The target is ferredoxin from Hahella.

Target sequence: MGTINVKDLQGAEVKVQAVEGYSLMELLRDNGFEMAAICGGACICGTCHVYVRGENARHLPEPAYDEAELLETKPDYIEGVSRLACQINYAEELDGLTLELTEDN

Starting binder sequence: SAFYEKPIPMPANPTKRDLEMVERYWQMAERYIVTDKRQIAQARAAGNKRRAAFWEEMLEDDIMAREFHRVNYYRALAILLANQ

A model of the two together, with the target as the first chain:
Amino acid sequence: MGTINVKDLQGAEVKVQAVEGYSLMELLRDNGFEMAAICGGACICGTCHVYVRGENARHLPEPAYDEAELLETKPDYIEGVSRLACQINYAEELDGLTLELTEDN
Amino acid sequence: SAFYEKPIPMPANPTKRDLEMVERYWQMAERYIVTDKRQIAQARAAGNKRRAAFWEEMLEDDIMAREFHRVNYYRALAILLANQ
């Protein structure tokens, strides 16, 4: 069990308890963050676009081809930082990760 | 929202991987529906109508996504079984 730092659109930071086996999307929605993401293919998951920051972000694998392709269509895409929260499962190596919400949410 | 009204359709000749992916999407939508309902109940108990309306819209979207994936799952399964 660890924590994730969530930065909202107003810049406020909130610590969220993180549990292995949950996607970052599930953790955000379970903690009441208003995420509009819906599964239906890569396009539907595109509304879960977040910026992933912090030292432990280096532990994330590169996004898969389908994820990267969808991310690159977004006007606020930032290479190396933009990820889809539904595609990342929490693991202890990500403890202390910062998720920054985007206008896509 | 209009972005999610037309999810990507199942390929005409789905693979086992396609079946596994759509099953995963179906299961994810089922979990999202559970979360939506909890969030609605919590927002209503707190008297927060704006938040309740948000999650009610998400519930509607997630139900549609679940049905879309459920139908595609059985369609893909039928095609794969017919090709054995």
């Amino acid at each position: 069990m660890g924590t994730i730092n969530v930065k909202d659109l107003q810049g406020a930071e909130v610590k969220v308890q993180a549990v292995e086996g949950y996607s970052l999307m599930e953790l955000l929605r379970d903690n009441g963050f208003e995420m509009a993401a819906i599964c239906g293919g890569a396009c539907i998951c595109g509304t879960c676009h977040v910026y992933v920051r912090g030292e432990n972000a280096r532990h994330l694998p590169e996004p898969a081809y389908d994820e990267a392709e969808l991310l690159e269509t977004k006007p606020d895409y930032i290479e190396g930082v933009s990820r889809l929260a539904c595609q990342i499962n929490y693991a202890e190596e990500l403890d202390g990760l910062t998720l920054e919400l985007t206008e896509d949410n | 929202s209009a972005f999610y009204e037309k999810p990507i359709p199942m390929p005409a000749n789905p693979t086992k991987r396609d079946l596994e992916m759509v099953e995963r999407y179906w299961q994810m939508a089922e979990r999202y529906i559970v979360t939506d309902k909890r969030q609605i109940a919590q927002a209503r108990a707190a008297g927060n109508k704006r938040r309740a309306a948000f999650w009610e819209e998400m519930l509607e979207d997630d139900i549609m996504a679940r049905e879309f994936h459920r139908v595609n799952y059985y369609r893909a399964l039928a095609i794969l079984l017919a090709n054995q």

All structures and binding effects described here are computed, not measured.

## Variant 1

Three binder swaps, Y to W at position 4, Y to F at position 25 and F to H at position 54, together reduce predicted binding. In the starting design, these aromatic residues rest against the target's I44, G41 and E34, respectively. The variant cannot be placed reliably on the target, so the loss cannot be traced to one ring.

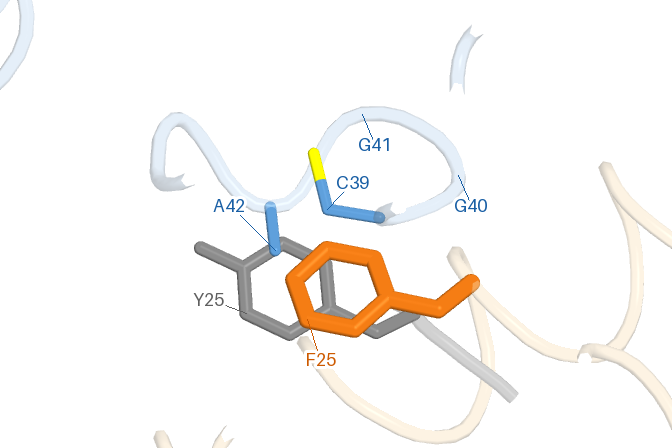
Y to F at position 25 near target G40, G41 and A42, with the old side chain gray, the new one orange and target residues blue. Each close-up shows one of several predicted models, with close polar atoms joined by dashes; the description keeps to bonds found in a majority of the models.

## Variant 2

With P to M at position 7, predicted binding is essentially unchanged. The binder's loop proline lies against target I44, whereas methionine only grazes I38, C39 and I44. Its longer reach seems to add no useful packing, and the starting design remains the running best.

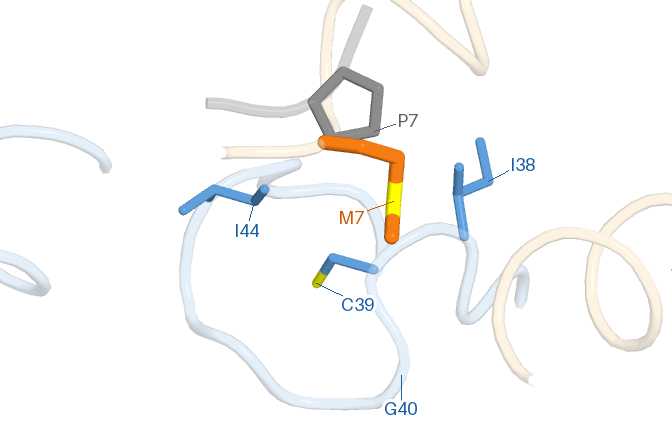
P to M at position 7, with target I38, C39 and I44.

## Variant 3

Combining Y to H at position 25, R to A at position 38 and H to F at position 69 is predicted to weaken binding. Originally, binder Y25 meets target G41, R38 forms a salt bridge with target D30, and H69 hydrogen-bonds to the backbone of target C39. Alanine and phenylalanine cannot supply those polar interactions, a possible cause, though the new binding geometry is uncertain.

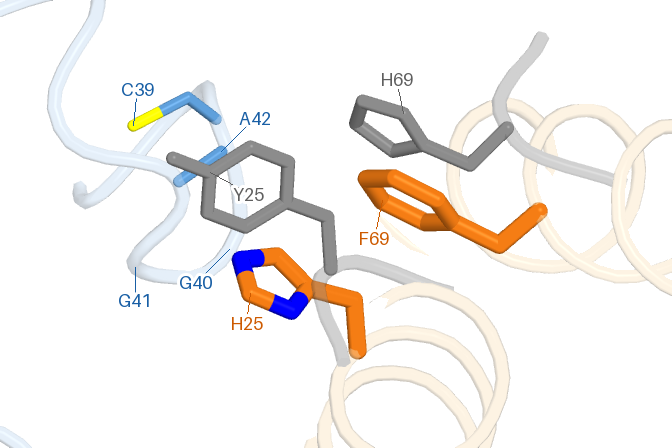
Y to H at position 25 and H to F at position 69, beside target C39 to A42.

## Variant 4

The swaps are Y to N at position 4, R to S at position 31 and W to N at position 55, and their predicted effect is negative. Binder Y4 covers target I44, R31 pairs with target E26, and W55 spreads over target R29, G32, F33 and E34. Small polar replacements probably give up much of this contact, but no dependable pose shows it.

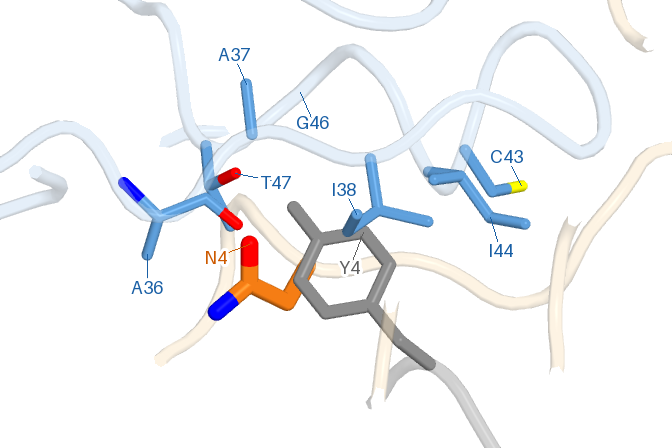
Y to N at position 4, overlaid on the earlier pose near target I38 and I44.

## Variant 5

R to M at position 31, F to L at position 54 and H to T at position 69 give a poorer predicted binder. They remove the charge facing target E26, the ring against target E34 and the imidazole bonded to the target's C39 backbone. Any of these could matter, and the new contacts are unresolved.

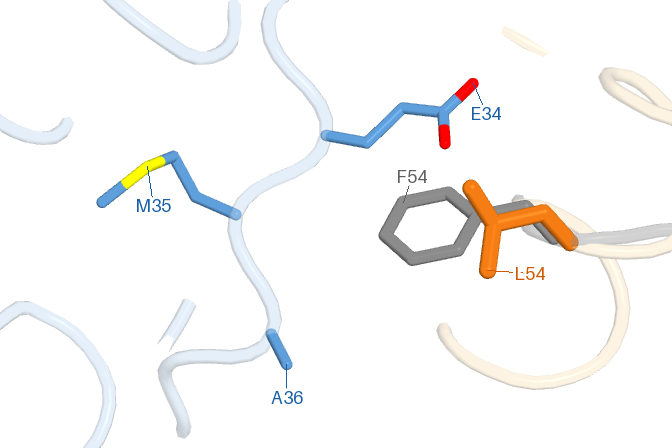
F to L at position 54, overlaid on the earlier pose beside target E34, M35 and A36.

## Variant 6

M to W at position 58 is computed to be unfavorable. The methionine, in the binder's second helix, sits against target A36. A broad, rigid indole may not fit where the flexible chain does, although the variant yields no trustworthy pose to check.

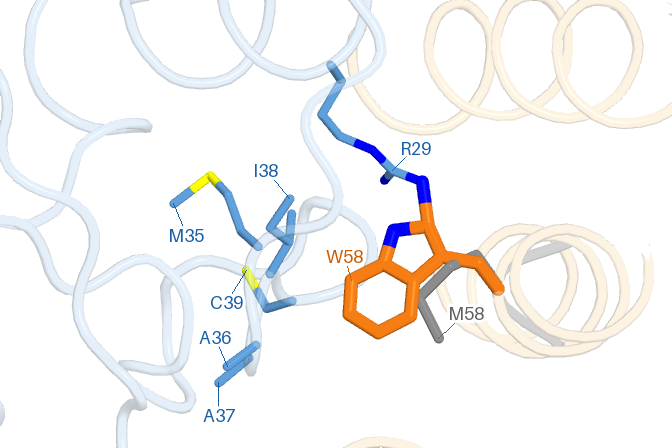
M to W at position 58, with target R29 and M35 to C39.

## Variant 7

After P to R at position 7, R to F at position 50 and W to H at position 55, predicted binding is reduced. The original proline touches target I44, the arginine pairs with target E34, and the tryptophan covers target R29 and G32 to E34. Losing a charge pair and shrinking the ring are plausible costs, but the variant's placement is unclear.

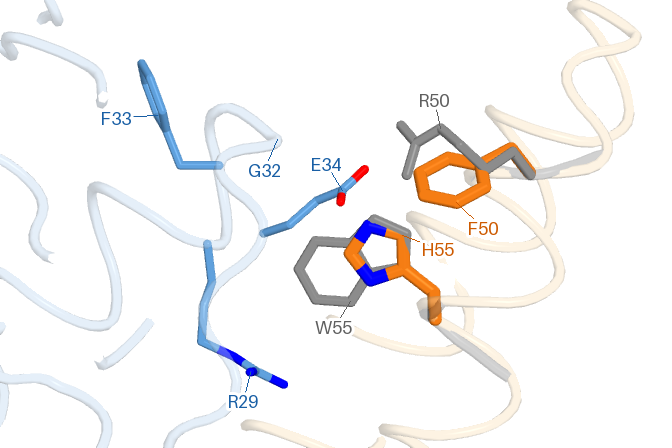
W to H at position 55 and R to F at position 50, overlaid on the earlier pose near target R29 and G32 to E34.

## Variant 8

P to D at position 7, R to L at position 31 and R to H at position 51 leave predicted binding about the same. In the running best, P7 meets target I44, R31 pairs with target E26, and R51 engages target E34 and the G32 backbone. These contacts do not explain the tolerance, and the variant has no reliable pose. The swaps are not kept.

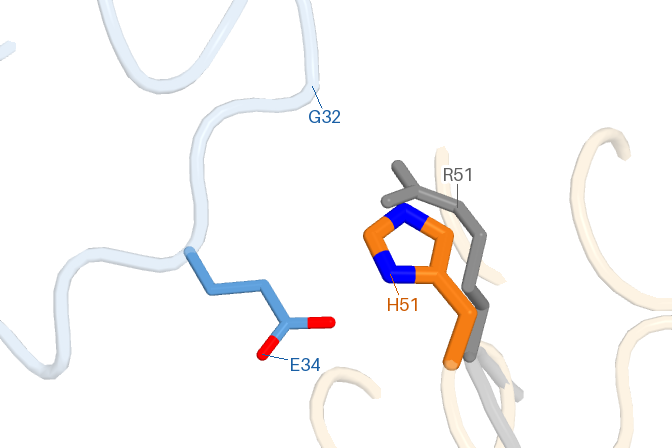
R to H at position 51, with target G32 and E34.

## Variant 9

Together, Q to K at position 39, W to F at position 55 and M to E at position 58 are predicted to weaken binding. Binder Q39 hydrogen-bonds to the backbone of target R29, W55 lies on the neighboring target loop, and M58 meets target A36. The new arrangement is uncertain, but a carboxylate may be poorly suited to facing alanine's nonpolar methyl group.

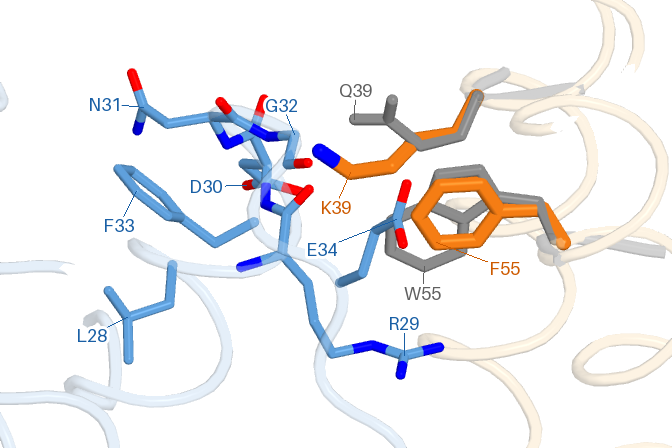
Q to K at position 39 and W to F at position 55, overlaid on the earlier pose along target L28 to E34.

## Variant 10

For W to F at position 55, D to K at position 62 and H to F at position 69, the predicted effect is negative. Binder D62 forms a salt bridge with target R29, so lysine could turn attraction into repulsion. The other swaps shrink the ring over target G32 to E34 and remove a partner for the C39 backbone. Without a secure pose, charge reversal is only one candidate explanation.

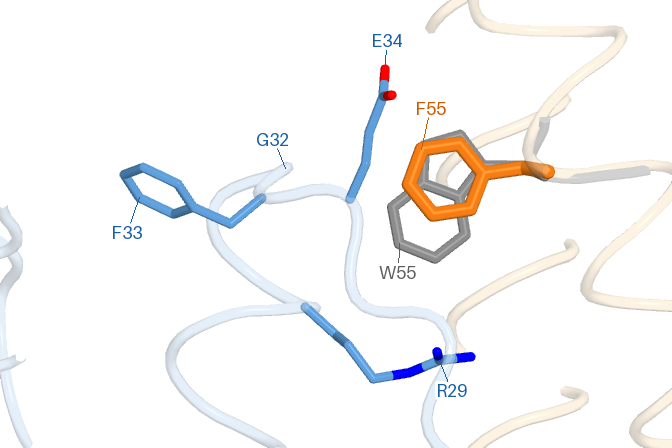
W to F at position 55, overlaid on the earlier pose near target R29 and G32 to E34.

## Variant 11

I to V at position 8 has a neutral predicted effect. The loop isoleucine skims target A42, while valine settles against target I44. Binder F3 also gains contact with target I38, but H69 loses its bond to the target's C39 backbone. These changes may offset one another, and the starting design stays the running best.

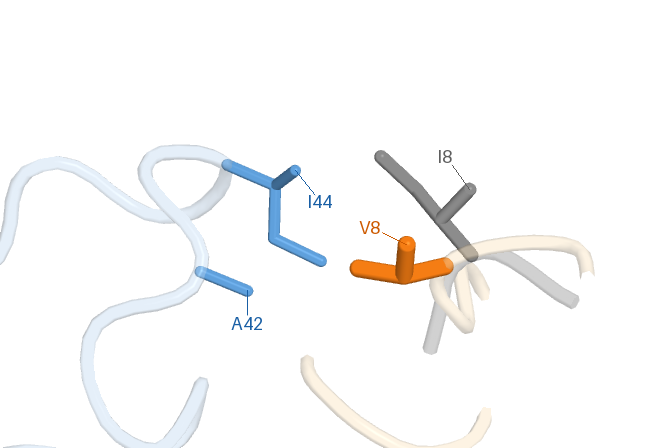
I to V at position 8 near target A42 and I44, with the old binder overlaid on the new pose.

## Variant 12

T to K at position 35, A to F at position 65 and H to F at position 69 are computed to be unfavorable. Binder T35 touches target R29 and hydrogen-bonds to D30, A65 brushes target I38 and C39, and H69 bonds to that cysteine's backbone. Crowding and lost hydrogen bonds are both possible, as the new side chains cannot be located with confidence.

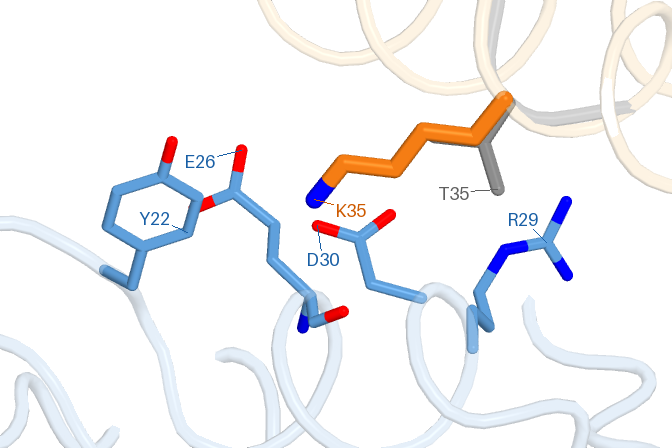
T to K at position 35, overlaid on the earlier pose near target E26, R29 and D30.

## Variant 13

With M to R at position 28, Y to F at position 32 and D to N at position 61, predicted binding is improved. In the binder's first helix, M28 has no consistent target contact. Arginine lies along target M25 and E26, forms a salt bridge with E26 and hydrogen-bonds to the G40 backbone, using both its long stem and its charged tip. Binder F32 retains tyrosine's packing against target M25, E26 and R29.

In the second helix, D61 simply rests against target I38, whereas asparagine, whose amide can donate a hydrogen bond, engages its backbone. The pose shifts: binder F3 and K6 meet target I38 and I44, while binder T35 and H69 lose their hydrogen bonds. The new polar contacts may account for the gain, though no swap is isolated. All three enter the running best.

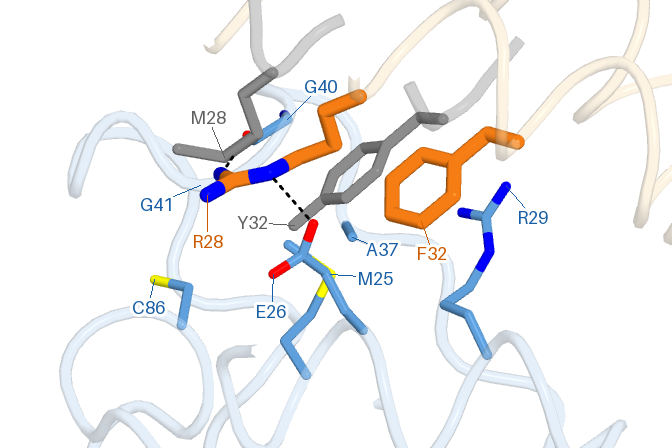
Y to F at position 32 and M to R at position 28, with target M25, E26, R29 and G40.

## Variant 14

I to V at position 8, F to V at position 32 and N to T at position 61 reduce predicted binding. V8 loses isoleucine's contact with target A42, V32 leaves target M25 and scarcely reaches E26 and R29, and T61 loses the bond to target I38.

As the pose shifts, binder T35, R38 and Q39 gain polar contacts with target D30 or R29, but K6 releases target I44 and R28 releases target M25 and G40. The gains apparently fail to compensate.

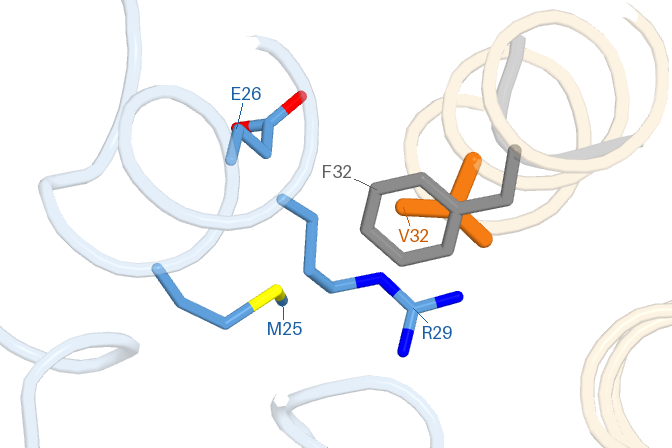
F to V at position 32, with target M25, E26 and R29.

## Variant 15

F to I at position 3, F to Y at position 32 and D to K at position 36 make a much poorer predicted binder. In the running best, F3 touches target I38, F32 lies on the target helix, and D36 pairs with target R29. Tyrosine fits position 32 in the starting design, so placing lysine opposite arginine is a likelier culprit. With combined swaps and no credible pose, this remains an inference.

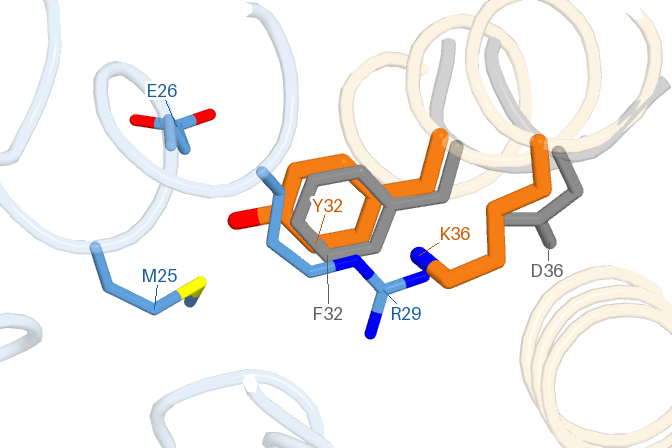
F to Y at position 32 and D to K at position 36, overlaid on the earlier pose near target M25, E26 and R29.

## Variant 16

F to Y at position 54 is predicted to weaken binding. The ring stays against target E34, and tyrosine adds hydrogen bonds to the M35 and A36 backbone. Elsewhere, binder K6, R28 and W55 lose packing against target I44, M25 and G32, respectively. The new bonds may come at the expense of the wider fit.

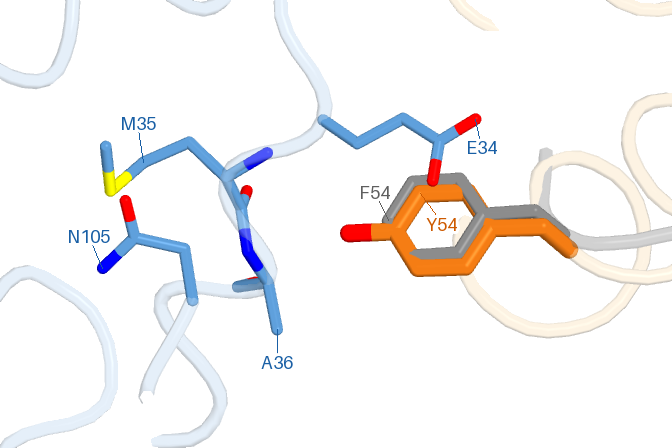
F to Y at position 54, with target E34, M35, A36 and N105.

## Variant 17

K to R at position 6 has a positive predicted effect. This loop swap keeps the charge and loosens contact with target I44, so local packing does not explain the result. Binder Y25 gains a hydrogen bond to the backbone of target G41, which suggests an indirect benefit. R6 joins the running best.

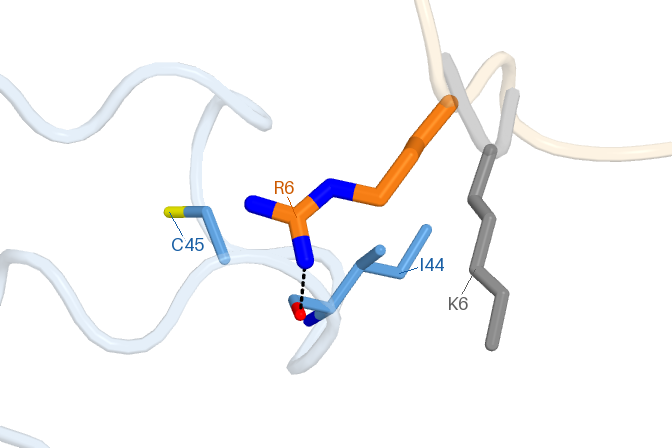
K to R at position 6, with target I44 and C45.

## Variant 18

The combination of F to I at position 3, F to Y at position 54 and W to F at position 55 is computed to be unfavorable. Binder F3 touches target C39 in the running best, but isoleucine finds no steady partner. Y54 trades packing on target M35 for A36 and bonds to the A36 and N105 backbone, while F55 keeps only target E34 from tryptophan's footprint.

Binder R31 gains a salt bridge with target D30, and Y25 loses its bond to target G41. The losses seem to dominate, and the swaps are dropped.

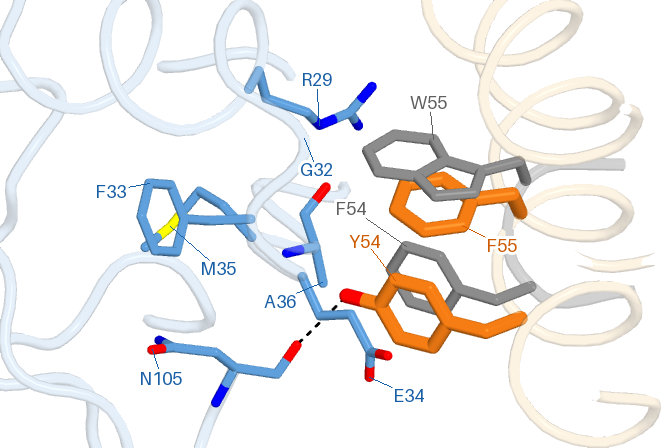
F to Y at position 54 and W to F at position 55, with target R29, G32 to A36 and N105.

## Variant 19

The combination of F to Y at position 54, W to F at position 55 and M to L at position 58 is computed to be favorable. Y54 keeps the contact with target E34 and hydrogen-bonds to the backbone of target M35, A36 and N105. F55 again retains only E34, but binder Q39 now covers target G32. L58 takes over methionine's contact with target A36.

Unlike variant 18, this design keeps F3 and the Y25 hydrogen bond and carries leucine at position 58, so the difference cannot be assigned to one residue. The neighboring swaps may fit best as a group, and all are carried forward.

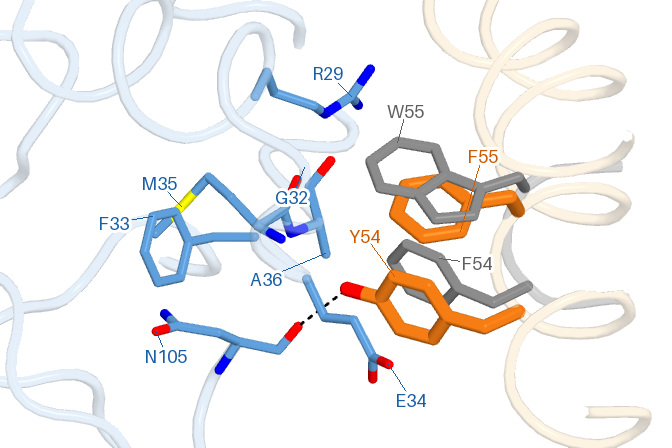
F to Y at position 54 and W to F at position 55, beside target R29, G32 to A36 and N105.

## The final design

Variant 19 is the best overall and a far better predicted binder than the start. It carries the new residues R6, R28, F32, Y54, F55, L58 and N61.

Final binder sequence: SAFYERPIPMPANPTKRDLEMVERYWQRAERFIVTDKRQIAQARAAGNKRRAAYFEELLENDIMAREFHRVNYYRALAILLANQ

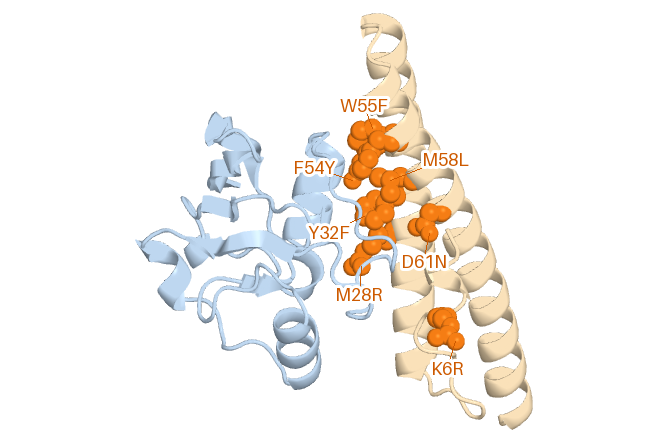
The final complex, with the target pale blue, the binder pale orange and side chains that differ from the start as orange spheres.

## What the target wants

Against the target helix, the predictions favor complementary charges around an aromatic ring. Binder R28 and R31 face target E26, with R31 also reaching D30, while binder D36 and D62 pair with target R29. Binder F32 covers target M25, E26 and R29.

Along the target loops, they favor close packing combined with backbone hydrogen bonds. Binder R50 and R51 pair with target E34 as Y54 and F55 lie against it. Binder Y25, R28, Y54 and N61 offer polar groups to the target backbone, nonpolar L58 meets target A36, and aromatic F3 meets target I38.

The predictions argue against tryptophan at binder position 58. Less directly, because the evidence comes from combined swaps, they disfavor lysine at 36 or 62, valine at 32 and isoleucine at 3. Tyrosine at 54 is unfavorable alone yet favored alongside F55 and L58, so an added hydrogen bond is best judged together with the packing around it.